Client: The target is ribosomal protein L18E from the TACK group: MVSHRYLAKKKLRTLKNYSKLWKVVYRYVKRPRRKMVEVNVEKLNYLTREGDIAVVPGVVLGGGKIDHKITVVAVSFTKGSLKKLEEAGCKYIYMWELDEPPRGPNIKLII

The starting nanobody, numbered sequentially along its chain, is: DVQLVESGGGLVQPGGSLRLSCAASESISRFFLMAWYRQGPGEQRELVAVIFNDGTTNYADSVKGRFTISRDNAKNMVYLLMSNLRPEDTAVYYCNRGTKAPWGQGTQVTVSS

Folding the sequences together gives this model.
Amino acid sequence: MVSHRYLAKKKLRTLKNYSKLWKVVYRYVKRPRRKMVEVNVEKLNYLTREGDIAVVPGVVLGGGKIDHKITVVAVSFTKGSLKKLEEAGCKYIYMWELDEPPRGPNIKLII
Amino acid sequence: DVQLVESGGGLVQPGGSLRLSCAASESISRFFLMAWYRQGPGEQRELVAVIFNDGTTNYADSVKGRFTISRDNAKNMVYLLMSNLRPEDTAVYYCNRGTKAPWGQGTQVTVSS
């Protein structure tokens, strides 16, 4: 069965053409698995405000707490992170499930 | 939201075959992938087969060599040809463009000796 990382890489072949942001995301996701970005929900909490769209070019981990509503686009999510994001009212999106890139001034790349 | 209608399920004997159909309310050619899932009694919904917009496919290990996913973009249809069916293939089968709602009602496949 295909992994979320495989699906994200396949999707990013087209997503990368939308903007410089998505080219950067593609560069991070192409890295060897051992160098893949890992971001705990605590870091998302610290670096975002309500309504922000966080783009994580890797895995979202369940460490710490998140206490405000954001949208998180990532390659994959641990079970612990999904529980915490749902409890905080956050929206989560697997990168390969994007129909179109999110728009607006409140998009943050978080590494 | 895309409306999805699954059909073609039924009761078959072990070793039998069925062809499931999925009718979509929108053009499927623009979706990154279409997939079949199944959910057995008391079980979580599991991914069975995927067809990507570039025509490539992928399968769960439990169905490789027995199931074939295909699509007809002109008719907005996705198919699952199931061969050499086993009792463990008994489930409600669903099609979807991702992992999230909306889901159709599904189509029941029952494999019973």

Consultant: Every structure and outcome here is a computed prediction, not a laboratory measurement.

Client: Binder R97 forms a salt bridge with target D99. Does R97N loosen the binder's hold?

Consultant: Yes, the predicted hold is far weaker, and no reliable pose emerges. Neutral asparagine cannot keep the charge pairing, which may contribute.

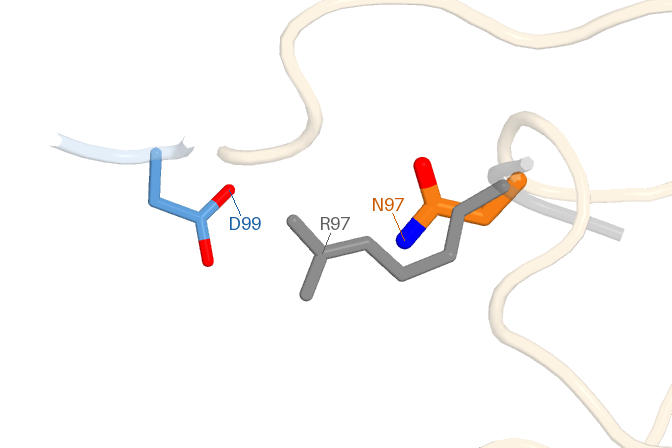
R97N near target D99, with the old side chain gray, the new one orange and target residues blue. The close-ups each come from a single predicted structure, whose polar contacts are dashed; the description keeps to bonds found in a majority of the models.

Client: Binder F52 rests against target Y6, L7 and K10. Is it true that F52S binds more poorly than the current lead?

Consultant: Yes, predicted binding is much poorer. The binder cannot be placed with confidence, probably because small, polar serine cannot replace the ring's nonpolar surface.

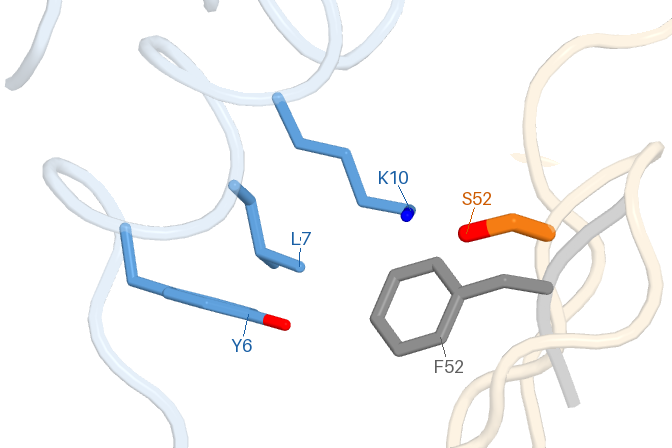
F52S beside target Y6, L7 and K10.

Client: Would F52W, enlarging that same ring, be preferred over the current lead?

Consultant: No, the lead is expected to bind far better. This candidate's pose is uncertain; tryptophan may be too bulky against the target's helix.

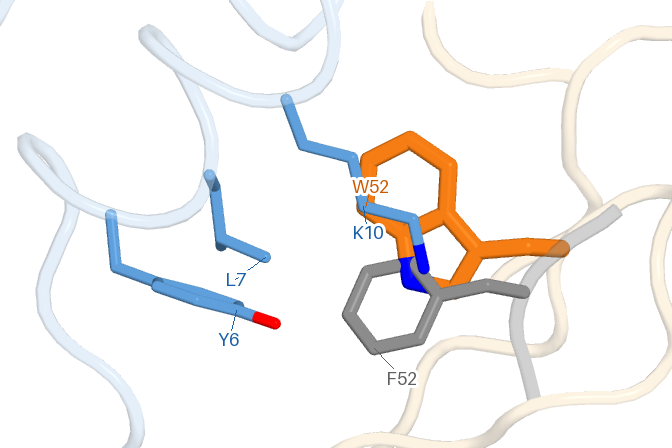
F52W beside target Y6, L7 and K10.

Client: Binder K100 forms a salt bridge with target E97 and a hydrogen bond to target Y92's backbone. Does K100G lose or gain affinity?

Consultant: It loses much of its predicted affinity and has no dependable pose. Glycine removes the charged side chain and may also loosen CDR3.

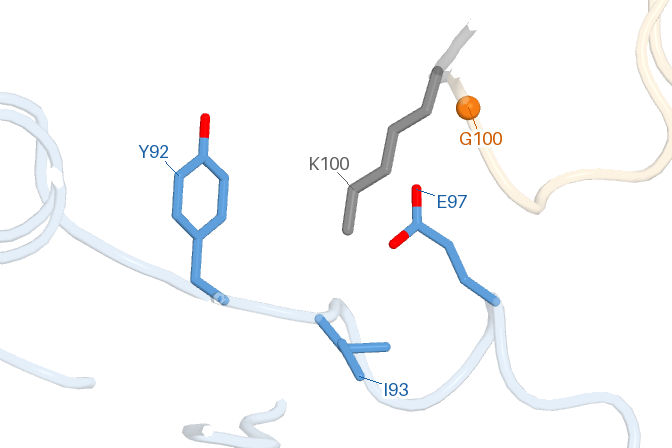
K100G with target Y92, I93 and E97.

Client: Binder Y59, in CDR2, only grazes target M1. Does Y59F help, hurt or make no difference?

Consultant: It is predicted to be neutral. F59 still grazes M1, so the hydroxyl seems dispensable. Elsewhere, binder T56 gains a hydrogen bond to target K10, while binder K100 loses its bond to target Y92.

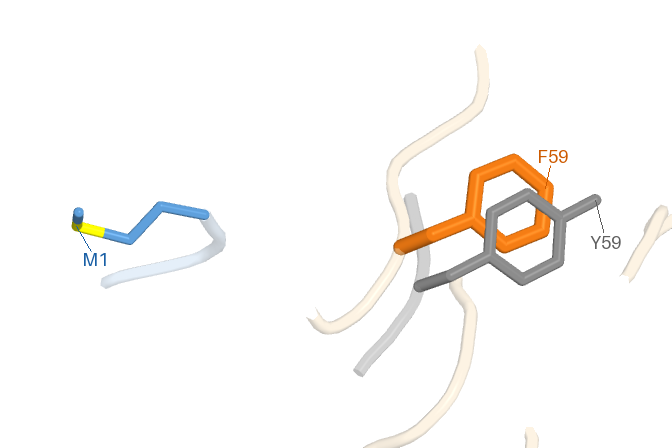
Y59F near target M1.

Client: Binder D54 forms a salt bridge with target K10. Does D54W weaken or strengthen the association?

Consultant: Neither, as modelled, so the lead stays. W54 lies against K10, and binder N58 gains a hydrogen bond to target Y6, perhaps offsetting the lost bridge.

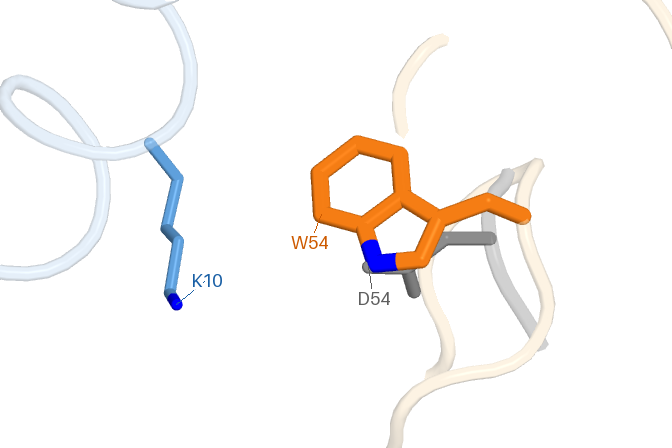
D54W beside target K10.

Client: Does K100S, replacing the binder lysine that reaches target Y92 and E97, reduce the hold?

Consultant: Yes, the computed hold drops sharply, with no trustworthy pose. Serine can form hydrogen bonds but probably lacks the necessary reach and charge.

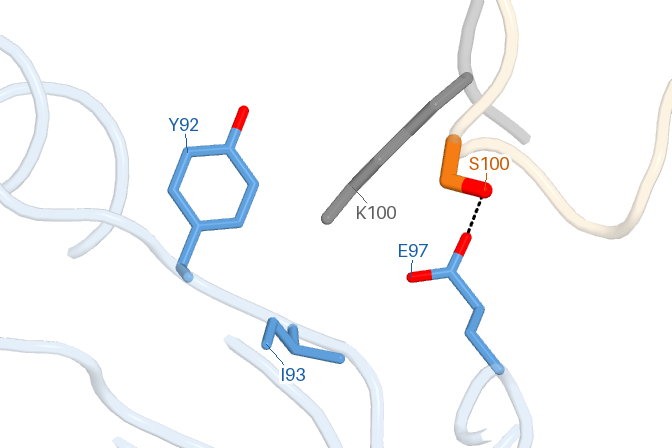
K100S with target Y92, I93 and E97.

Client: Binder F32, in CDR1, sits against target K10, K11 and W96. Is it true that F32W binds more poorly than the current lead?

Consultant: No, it is predicted to bind more strongly and becomes the lead. W32 keeps those contacts and adds target L7, suggesting that the larger ring better fills the space between the helices. Binder framework residues join in: Q44 meets target K79, E46 meets target M1, and L47 forms a backbone hydrogen bond with target V2, which loses its contact with binder N58.

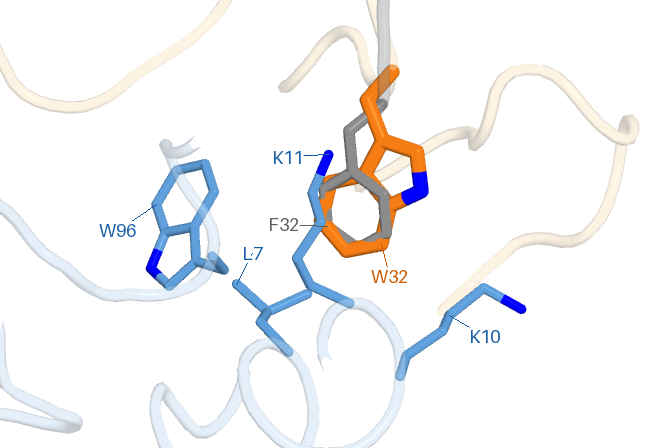
F32W among target L7, K10, K11 and W96.

Client: With W32 carried forward, binder F52 still contacts target Y6, L7 and K10. Would F52W be preferred now?

Consultant: No, modelled binding strongly favors the lead. Again no convincing pose emerges, so extra bulk apparently suits position 32 but not 52.

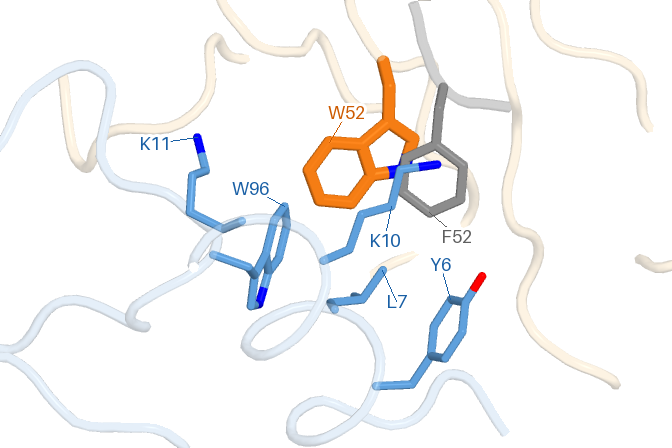
F52W with target Y6, L7, K10, K11 and W96.

Client: Binder K100 now leans on target Y92, bonds to its backbone and pairs with target E97. Does K100R lose or gain affinity?

Consultant: Predicted affinity falls steeply. R100 makes a hydrogen bond to E97's backbone, but the salt bridge and Y92 contacts disappear, and binder E46 leaves target M1. Positive charge alone seems insufficient; lysine's compact tip probably fits better.

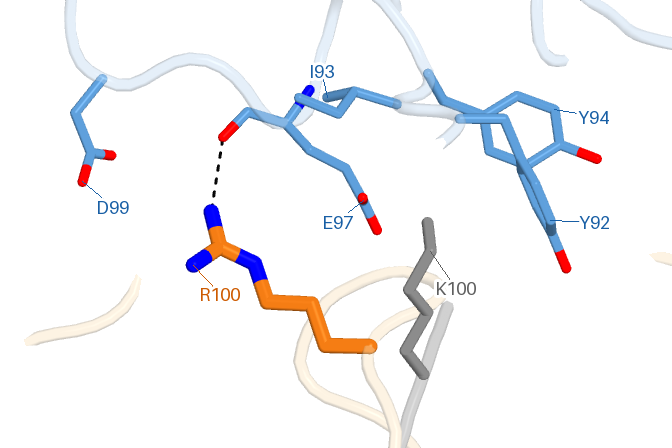
K100R with target Y92, I93, Y94, E97 and D99.

Client: Binder G98, in CDR3, just brushes target W96 and E97. How does G98D rate: helpful, harmful or neutral?

Consultant: Helpful in the prediction, and this candidate becomes the current lead. D98 packs against both residues, although binder T99 loses its packing against E97. The added surface may outweigh placing two negative charges close together, but the contacts do not show why aspartate in particular suits.

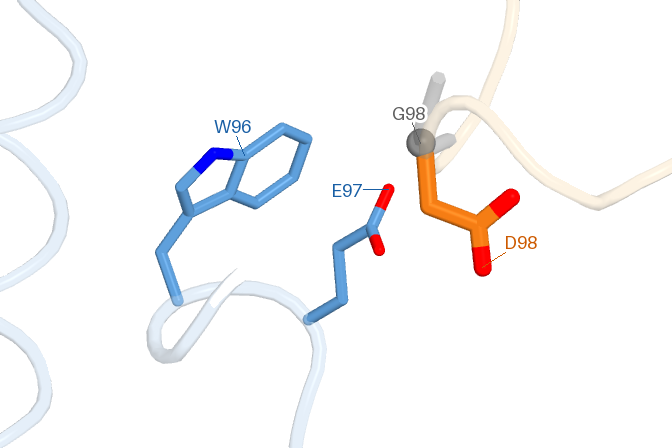
G98D beside target W96 and E97.

Client: The lead now carries F32W and G98D. Binder L33 rests on target W96. Does L33E weaken or strengthen the association?

Consultant: It greatly weakens the modelled association and leaves the pose unresolved. Burying a charge against the tryptophan ring is probably costly.

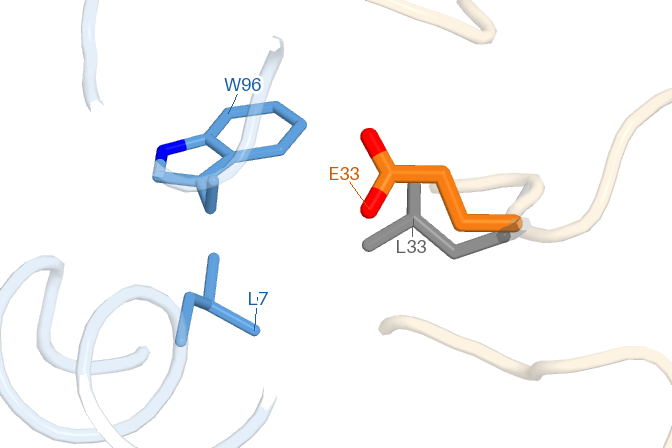
L33E laid onto the earlier design's pose, with target L7 and W96.

Client: Binder W32 contacts target K10, K11 and W96. Does W32I reduce the hold?

Consultant: Yes, the expected hold is much reduced, with no reliable placement. Branched isoleucine is hydrophobic but probably cannot span these residues as a flat ring does.

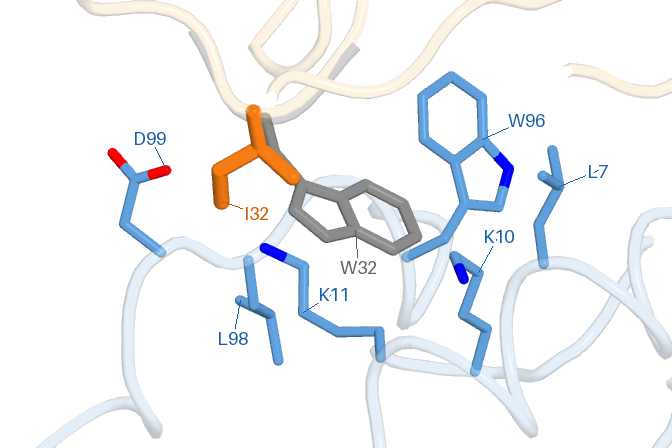
W32I laid onto the earlier design's pose, with target L7, K10, K11 and W96.

Client: Binder K100 packs against and bonds with target Y92 and E97. Is it true that K100S binds more poorly than this lead?

Consultant: Yes, far more poorly by prediction. S100 only skims E97, and binder D98 apparently cannot compensate for the missing lysine contacts.

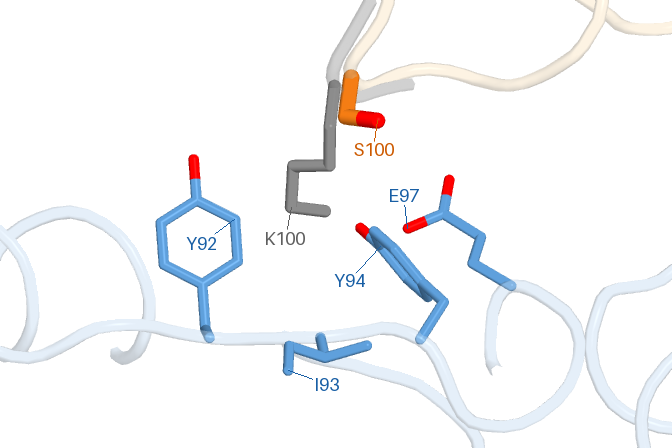
K100S with target Y92, I93, Y94 and E97.

Client: Would L33N, replacing the binder leucine on target W96, be preferred over the current lead?

Consultant: No, the lead's computed binding is far better, and this candidate has no clear pose. Since asparagine is uncharged, lost hydrophobic packing could explain both mutations here.

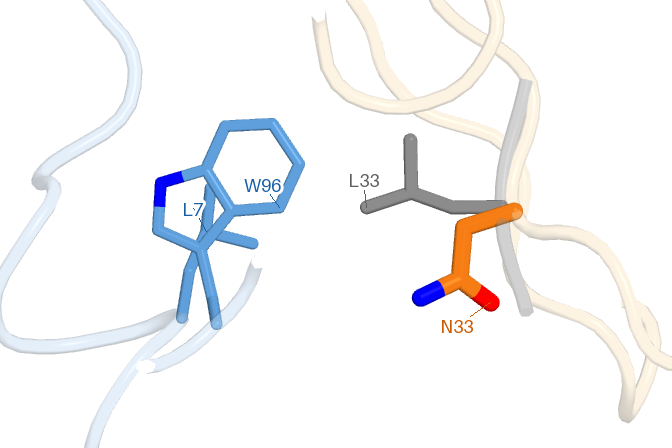
L33N laid onto the earlier design's pose, with target L7 and W96.

Client: Binder F52 spans target Y6, L7 and K10. Does F52L lose or gain affinity?

Consultant: It loses heavily in predicted affinity. L52 retains only K10, though binder L33 now reaches target L7 and binder V50 reaches target V2. Taken with serine and tryptophan, this suggests that phenylalanine's size and flat shape both matter.

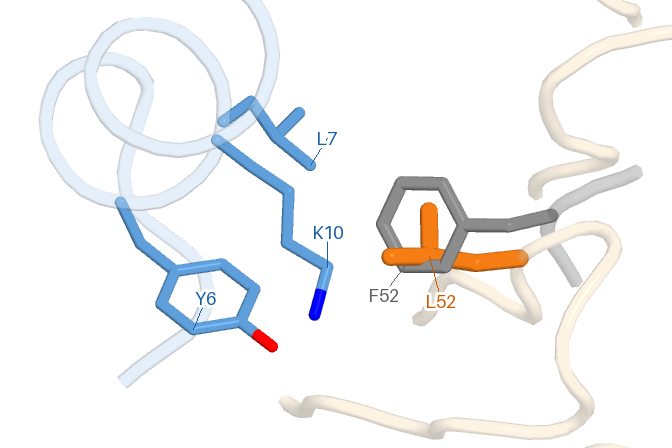
F52L beside target Y6, L7 and K10.

Client: In the current lead, binder R97 hardly contacts target W96 and D99. Does R97Y help, hurt or make no difference?

Consultant: It hurts predicted binding badly. Y97 merely grazes W96, while binder D54 regains a salt bridge with target K10. These contacts do not explain the loss; arginine may support the loop or balance nearby negative charges.

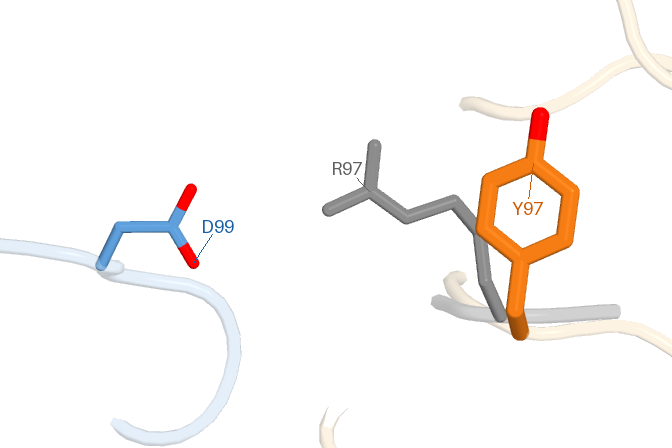
R97Y near target D99.

Client: Which design is best overall?

Consultant: The one carrying F32W and G98D, with a confidently modelled interface and far better predicted binding than the start: DVQLVESGGGLVQPGGSLRLSCAASESISRFWLMAWYRQGPGEQRELVAVIFNDGTTNYADSVKGRFTISRDNAKNMVYLLMSNLRPEDTAVYYCNRDTKAPWGQGTQVTVSS

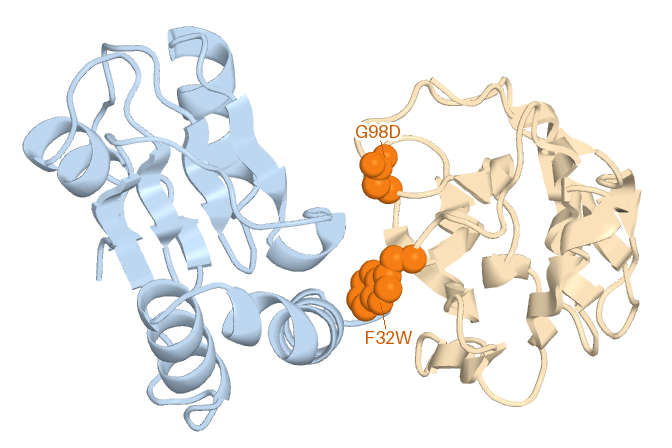
The final complex, with the target pale blue, the binder pale orange and the side chains changed by F32W and G98D as orange spheres.

Client: What does this target want from a binder?

Consultant: The predictions favor closely fitted nonpolar side chains against the target's helical residues Y6, L7, K10, K11 and W96. On the binder, that means an aromatic ring at 32, preferably tryptophan, with leucine at 33 and phenylalanine at 52.

In CDR3, they favor lysine at 100 to link target Y92 and E97, aspartate over glycine at 98, and keeping arginine at 97 despite its faint contacts. Binder T99 also bonds to target E97, and the framework meets target M1, V2 and K79, though no candidate tests those binder positions.

Binder positions 54 and 59 tolerate the mutations tried. The predictions argue against polar replacements at 33, losing the ring at 32, going larger or smaller at 52, and exchanging lysine 100, even for arginine.